The target is 30S ribosomal protein S25e from a Candidatus Bathyarchaeota archaeon.

Target sequence: MSQGPREKKVGAIEIPDPNSKEVMGALKSMKAITPTAVAAQFNLKVSAAKKMLEELESQNKIKLEASSSNLKVYSLVSS

Starting antibody Fv, numbered sequentially along each chain: VH: EVQLVESGGGLIQPGGSLRLSCVVSGFTVSKYGMSWIRQAPGKGLEWVSVIYTKGNIYYADSVKGRFTISRDSSQNTLYLQMNSLRAEDTAVYYCARIGQGFDAWGQGTLVTVSS VL: DIQMTQSPSPLSASVGDRVTITCQASQDVFVFLNWYQQKPGKAPKLLIHDAKNLHAGVPSRFSGSGSGTDFTFTISSLQPEDIATYYCQQSFSKVFTFGGGTKVEIK

The predicted pose of the binder on its target:
């Protein structure tokens, strides 16, 4: 089930589709896209936000601007 | 020099199978998203399938369950396995690399599905 | 799926004319819209990526603009070698869709 709730979160907020209007709209409004900011915006664990951003990077929708051992900063491509 | 060369097209009866190959050079097939796009004679472009660098795979609804995209980094080759072929699958099939847009294309291989 | 509607199709113009092609998406694709040129018997060529960015080696008479659902592709001064079919394509979704194409002919 690609759209159903995850089995760990009965009645909880679903993890958003990385390719949704809601996610992309939020990313567009961020000056710096980070896993922590995304986690806060969508009430996610940081690990889930990292996975979401890695997916979008692999699709060439965001690009990595800066990286350290515990921080990655992205921007939207073409802006 | 970036090159993509498709092969494996031909004439096949409905219900048959074909495997298309796309040998790439000038880049490593696994370092880019790769896609198949088709064009029926005299018609527009239709996206078929994509494999992204992390291995995520997606299909157009018209081919889902019948076509399988794959790649082999050791041979630097992208594949499209086409099963249960139908007349509406008749097209020139292009492979393309995903950079910013589909920035490199092969010349295509013709698949004709006809009784 | 996100549907892409191109207009006009076909289009006839004279050498030197400003040519404008529009592409409308059925939902917001932000800036993730690309433009391609295809000449008969040839593979498509990328001209513009992400609404407005010229691909390397593409002449400056080609341009793109727009965001959201409405996009415009322009040839500022049509040349004989620009006879081709032009396609828009959204790349917002993890699956892709192309417009129906606009065939540009010289009068």

All structures are modeled, and every statement about binding is a prediction from those models rather than a measurement.

## Design 1

Heavy Y58R, in CDR-H2, is predicted to diminish binding relative to the starting design. Heavy Tyr58 only grazes target Glu55, and the arginine forms no steady target contact despite its complementary charge. Light Lys94 gains packing against target Asn19, but heavy Asn56 loses its hydrogen bond to Glu55. The starting design remains the running best.

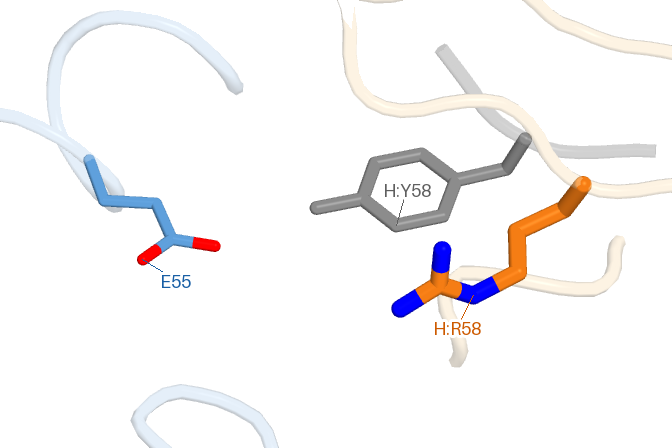
Heavy Y58R near target Glu55, with the old side chain in gray, the new one in orange and target residues in blue. The close-ups each come from a single predicted structure, whose polar contacts are dashed; the text counts only contacts that most of the models share.

## Design 2

Light D50P in CDR-L2 and light F92Y in CDR-L3 together leave predicted affinity about the same. Pro50 packs against target Val77, which Asp50 only brushes, and light Phe32 also gains that contact. Tyr92 keeps the backbone hydrogen bonds to target Asn19 and Lys61 and the packing on Met24, while trading packing on Asn19 for hydrogen bonds to the backbone of Asn19, Ser20 and Lys21. The heavy Asn56 bond to target Glu55 is lost. Gains and losses may cancel, and neither replacement is kept.

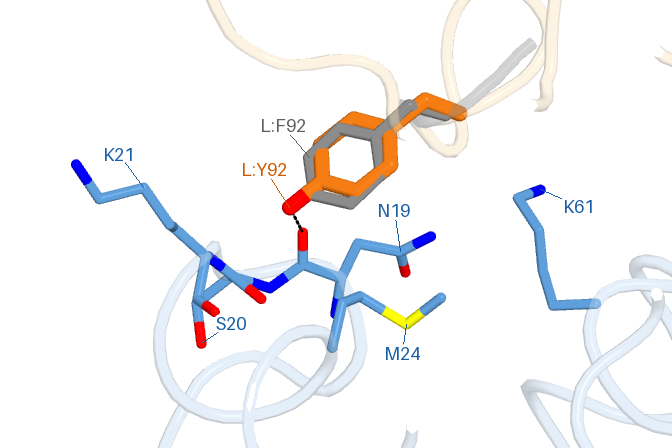
Light F92Y with target Asn19, Ser20, Lys21, Met24 and Lys61.

## Design 3

The CDR-H2 pair heavy Y52Q and K54S is strongly disfavored by the calculation. In the running best, heavy Tyr52 rests on target Gln59 and heavy Lys54 forms a salt bridge with target Glu54, both on one helix. The variant cannot be placed reliably on the target. Removing the ring and the charge plausibly weakens the hold on this helix, though their shares cannot be separated.

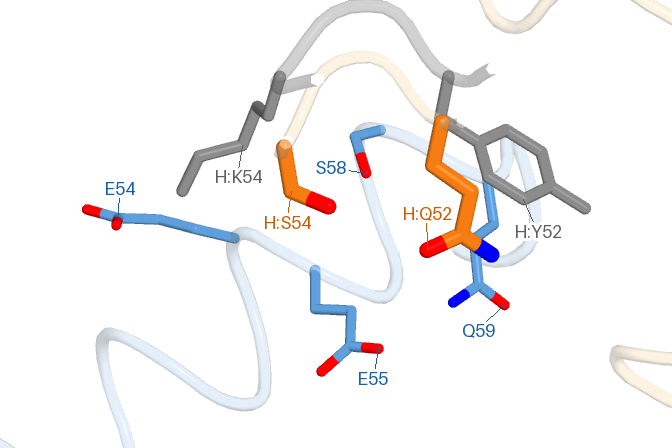
Heavy Y52Q and K54S with target Glu54, Glu55, Ser58 and Gln59.

## Design 4

With heavy T53D in CDR-H2 and light F32Q in CDR-L1, predicted affinity decreases sharply. Heavy Thr53 lies at the margin near target Ser58, whereas light Phe32 packs against target Met24 and Lys61. No dependable binding geometry emerges. Glutamine may be a poor substitute for a nonpolar ring, and the aspartate brings negative charge toward an acidic helix; either could contribute.

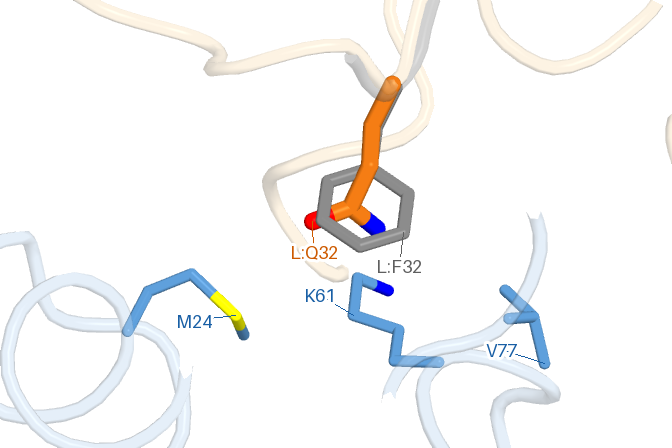
Light F32Q laid onto the earlier design's pose, with target Met24, Lys61 and Val77.

## Design 5

Light D28L and F30W, both in CDR-L1, make the antibody much less likely to bind, by the model. Light Asp28 scarcely reaches target Lys21, while light Phe30 lies along a target helix against Lys21, Met24, Gly25 and Lys28. The variant's placement is uncertain. Tryptophan may be too bulky for this surface, but the loss of an acidic residue near the lysines could also matter.

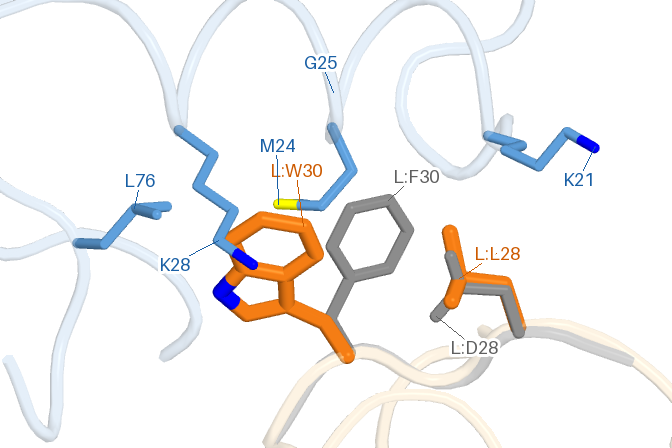
Light F30W and D28L laid onto the earlier design's pose, with target Lys21, Met24, Gly25, Lys28 and Leu76.

## Design 6

Light F32L alone is predicted to destabilize the complex greatly. The model no longer settles on a reliable arrangement once the ring that packs against target Met24 and Lys61 is gone. Because leucine is also nonpolar, the inference is that this position needs the size or flat face of phenylalanine as well as its hydrophobicity.

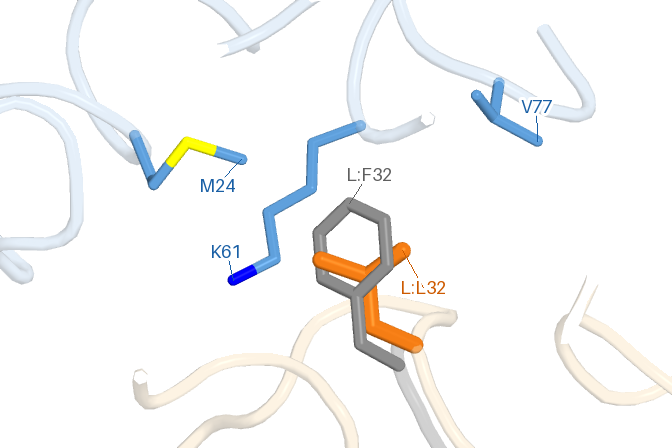
Light F32L with target Met24, Lys61 and Val77.

## Design 7

Predicted affinity decreases with light F30Y. Tyr30 still packs on target Lys28 but gives up the packing that phenylalanine makes with Lys21, Met24 and Gly25. Elsewhere, light Phe32 gains contact with target Val77 and heavy Asn56 loses its bond to target Glu55. The fit against the helix appears close enough that even an added hydroxyl disturbs it.

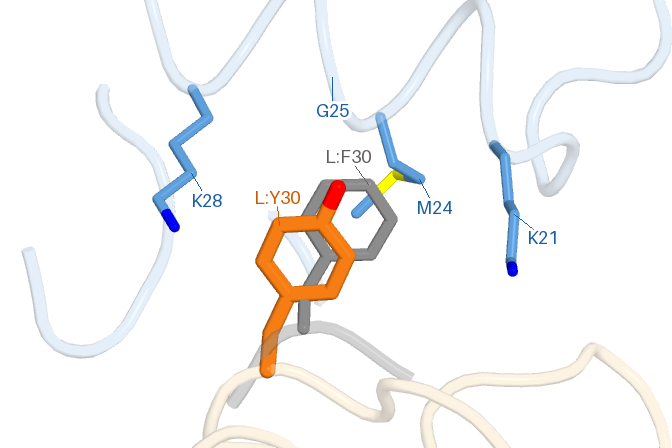
Light F30Y with target Lys21, Met24, Gly25 and Lys28.

## Design 8

Combining heavy Y52G with light F30G is predicted to diminish binding severely. The replacements remove the ring on target Gln59 and the ring on the Lys21 to Lys28 helix, and no trustworthy pose is found. Glycine offers no side chain for packing and may also loosen both loops, but the loss cannot be assigned to either site.

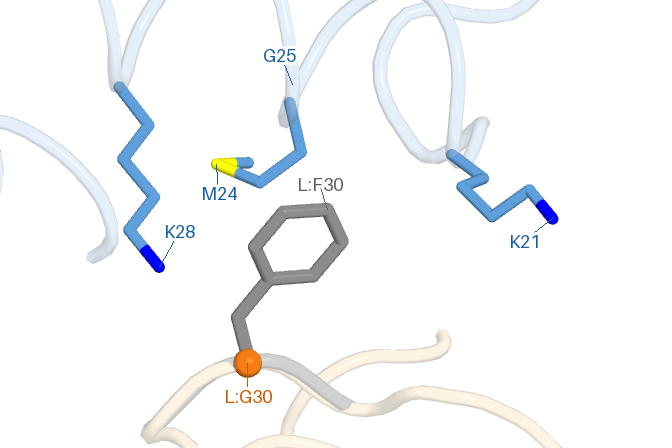
Light F30G laid onto the earlier design's pose, with target Lys21, Met24, Gly25 and Lys28.

## Design 9

Light F30E is disfavored by the calculation. Glutamate might be expected to pair with target Lys21 or Lys28, yet it only skims Met24 and Lys28, and the broad packing of phenylalanine disappears. These lysines seem to serve here as a packing surface, through their hydrocarbon stems, more than as charge partners. The running best is still the starting design.

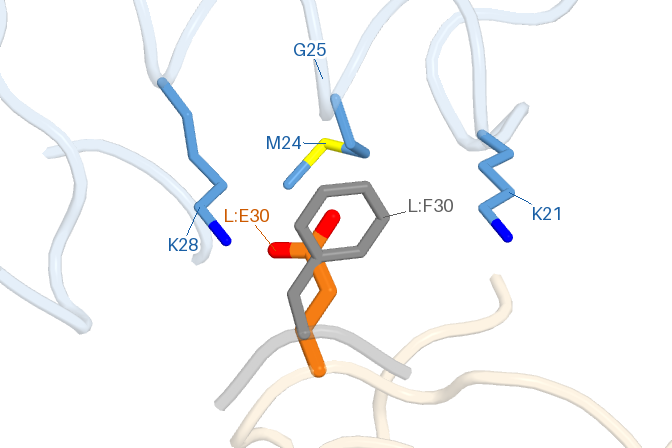
Light F30E with target Lys21, Met24, Gly25 and Lys28.

## Design 10

Heavy N56S in CDR-H2 and light K94T in CDR-L3 are together predicted to boost binding. The shorter Ser56 preserves the hydrogen bond to target Glu55. Thr94 gives up the lysine's salt bridge with target Asp17 and packs against Asn19 instead. Light Phe92 gains packing on target Lys21, while the backbone hydrogen bonds from light Ser91 to target Lys61 and from Phe92 to Asn19 are lost. Compact side chains may let the loops seat better, although neither replacement can be credited alone. Both are carried into the new running best.

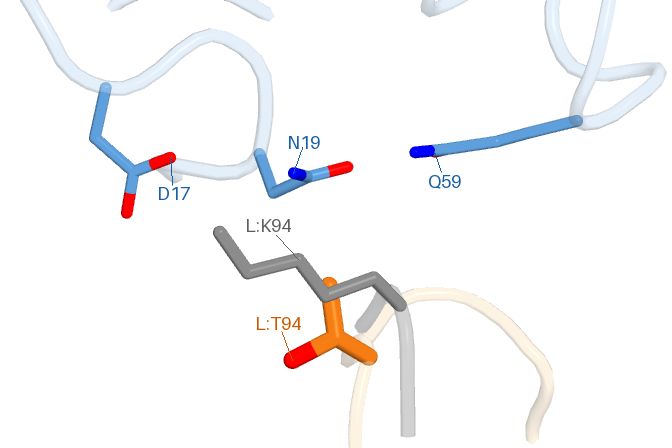
Light K94T with target Asp17, Asn19 and Gln59.

## Design 11

With heavy I98V in CDR-H3, predicted affinity increases. Valine retains the branched, nonpolar character of isoleucine with one carbon fewer. Both residues make only glancing contact with target Asn60, so the contacts do not explain the gain. This design becomes the running best.

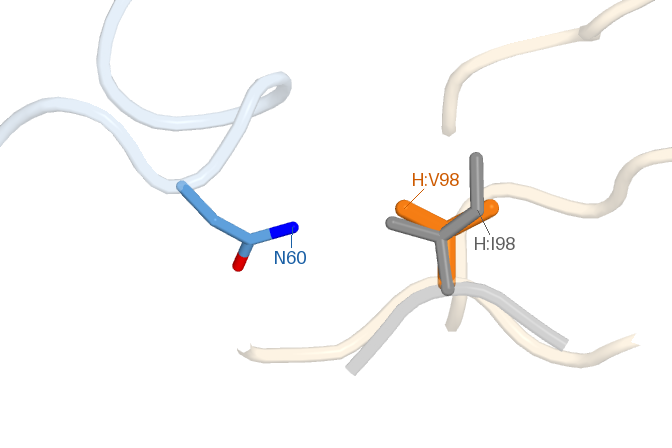
Heavy I98V beside target Asn60.

## Design 12

Heavy Y52L with light V31P, in CDR-L1, is predicted to destabilize the complex substantially. Leu52 only brushes target Glu55, Ser58 and Gln59, where tyrosine packs on Gln59. Pro31 turns a marginal contact with target Ser78 into packing, but light Thr94 loses its packing on target Asn19. The missing ring is a plausible cause, though proline could also distort the loop that carries light Phe30 and Phe32.

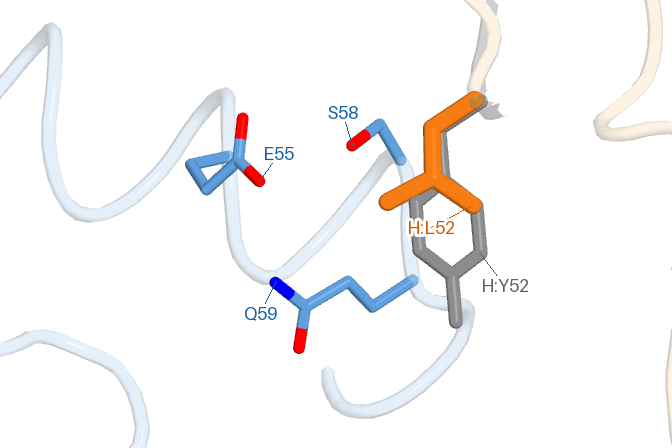
Heavy Y52L with target Glu55, Ser58 and Gln59.

## Design 13

The calculation strongly disfavors heavy G99Q, in CDR-H3, combined with light F30S. Gln99 keeps the backbone hydrogen bond that glycine makes to target Asn60. Ser30, however, loses the packing along the helix and only grazes target Lys28 and Leu76, and light Phe92 no longer packs on target Lys21. The contact changes point toward the serine, without isolating it.

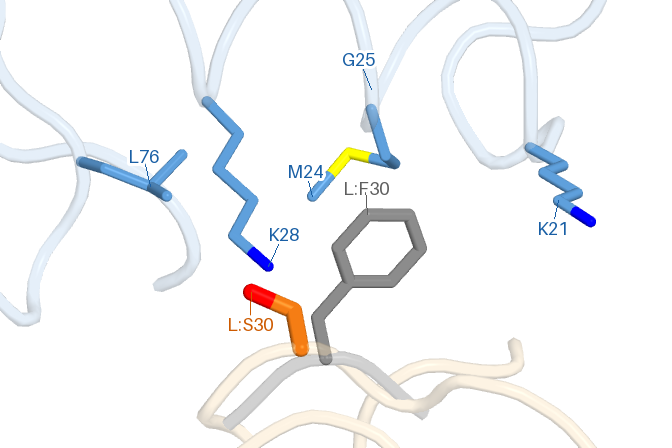
Light F30S with target Lys21, Met24, Gly25, Lys28 and Leu76.

## Design 14

Predicted affinity decreases steeply with heavy Y52S and G99P. Ser52 makes no lasting contact with the target, so the packing on Gln59 is lost, while Pro99 retains the backbone hydrogen bond to target Asn60. The result again suggests a need for the ring at heavy position 52, although stiffening CDR-H3 with proline may carry its own cost.

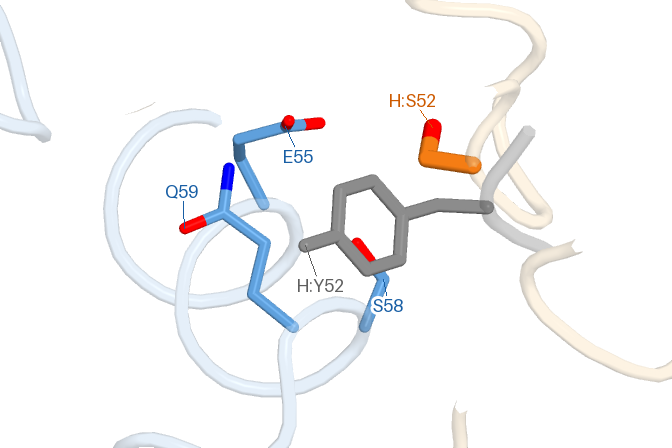
Heavy Y52S with target Glu55, Ser58 and Gln59.

## Design 15

Light F30S on its own leaves the antibody far less likely to bind, by the model. Serine again makes only faint contact with target Lys28 and Leu76, in place of packing on Lys21, Met24, Gly25 and Lys28. A regained backbone hydrogen bond from light Ser91 to target Lys61 does not compensate. This replacement is therefore enough to produce a large loss like that of design 13, probably because serine covers so little of the helix.

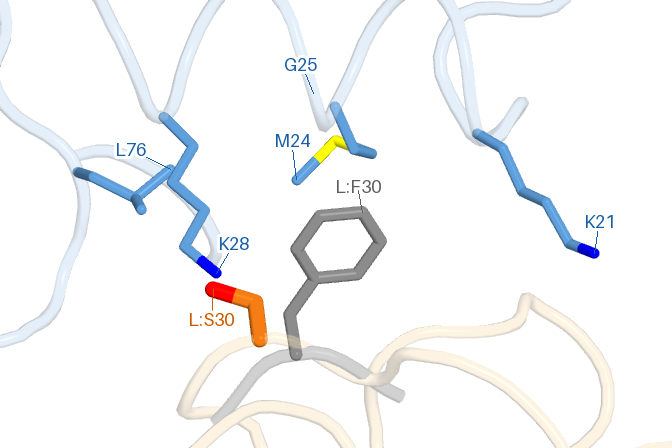
Light F30S with target Lys21, Met24, Gly25, Lys28 and Leu76.

## Design 16

Heavy T53S and light D50A are neither favored nor disfavored overall. Ser53, like threonine, sits just within reach of target Ser58. Ala50 only grazes target Val77, much as aspartate grazes Val77 and Ser78. These small side chains at the rim add no packing, which may explain the flat result. Design 11 remains the running best.

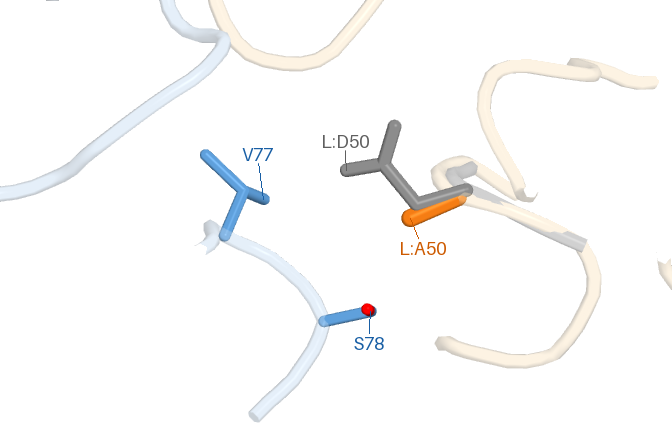
Light D50A with target Val77 and Ser78.

## Design 17

Light D50L is predicted to stabilize the complex. Leucine packs against target Val77, in a loop near the C-terminus that aspartate hardly reaches, and heavy Val98 gains a backbone hydrogen bond to target Asn60. A nonpolar side chain of this length plausibly suits valine better than a carboxylate or a short alanine does. Proline also reaches Val77 in design 2 without a net gain, though alongside another replacement. Leu50 joins the running best.

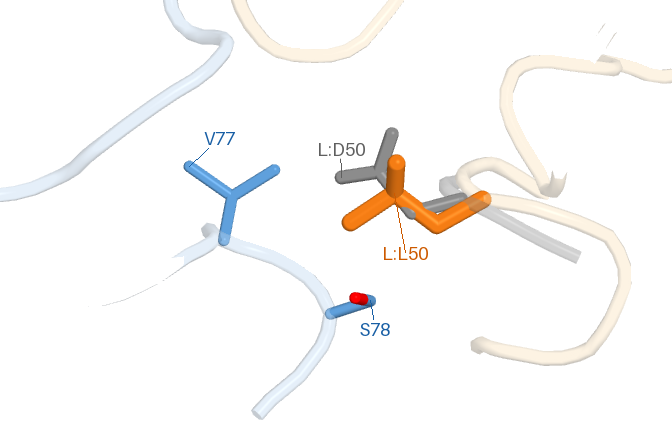
Light D50L with target Val77 and Ser78.

## Design 18

Heavy K54H leaves predicted affinity essentially unchanged. In the running best, heavy Lys54 packs on target Ser58 and no longer makes its original salt bridge with target Glu54. Histidine both packs against and hydrogen bonds to target Glu55 and Ser58, yet the added contacts bring no clear benefit. Lysine is retained.

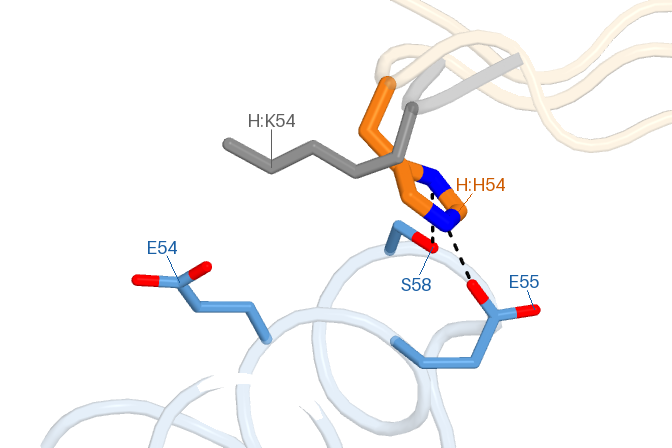
Heavy K54H with target Glu54, Glu55 and Ser58.

## Final design

The overall best is design 17, which carries heavy N56S and I98V and light D50L and K94T. Its predicted affinity is far higher than that of the starting design, and its interface is modeled with confidence.

Final sequence: VH: EVQLVESGGGLIQPGGSLRLSCVVSGFTVSKYGMSWIRQAPGKGLEWVSVIYTKGSIYYADSVKGRFTISRDSSQNTLYLQMNSLRAEDTAVYYCARVGQGFDAWGQGTLVTVSS VL: DIQMTQSPSPLSASVGDRVTITCQASQDVFVFLNWYQQKPGKAPKLLIHLAKNLHAGVPSRFSGSGSGTDFTFTISSLQPEDIATYYCQQSFSTVFTFGGGTKVEIK

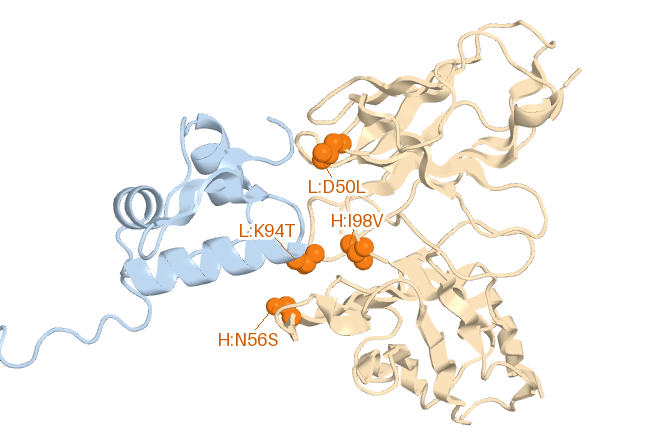
The final complex, with the target in pale blue, the binder in pale orange and the side chains that differ from the start as orange spheres.

## What the predictions favor

The predictions favor aromatic packing on the target helix from Lys21 to Lys28. Light Phe30 lies along it, light Phe32 contacts Met24 together with Lys61 and Val77, and light Phe92 packs on Lys21 and Met24 while its backbone hydrogen bonds to Lys61. Phenylalanine is preferred to every alternative tried at light positions 30 and 32, whereas tyrosine appears tolerable at 92.

On the target helix from Glu54 to Gln59, they favor keeping heavy Tyr52 against Gln59; every design lacking it fares much worse, though each has a second replacement. Heavy position 56 suits a small hydrogen-bonding residue facing Glu55, and heavy position 54 accepts lysine or histidine. Target Asn60 is held by hydrogen bonds from the backbone of heavy Val98 and Gly99 and from heavy Gln100, which also packs on Val77. At the edges, the calculation favors leucine at light position 50 against target Val77 and, in combination with heavy Ser56, threonine at light position 94 against target Asn19.

The changes to avoid are those that shrink the key rings or make them more polar, even conservatively, and those that introduce a charge merely because an opposite one lies nearby. For this target, predicted gains come from modest changes around an intact aromatic core.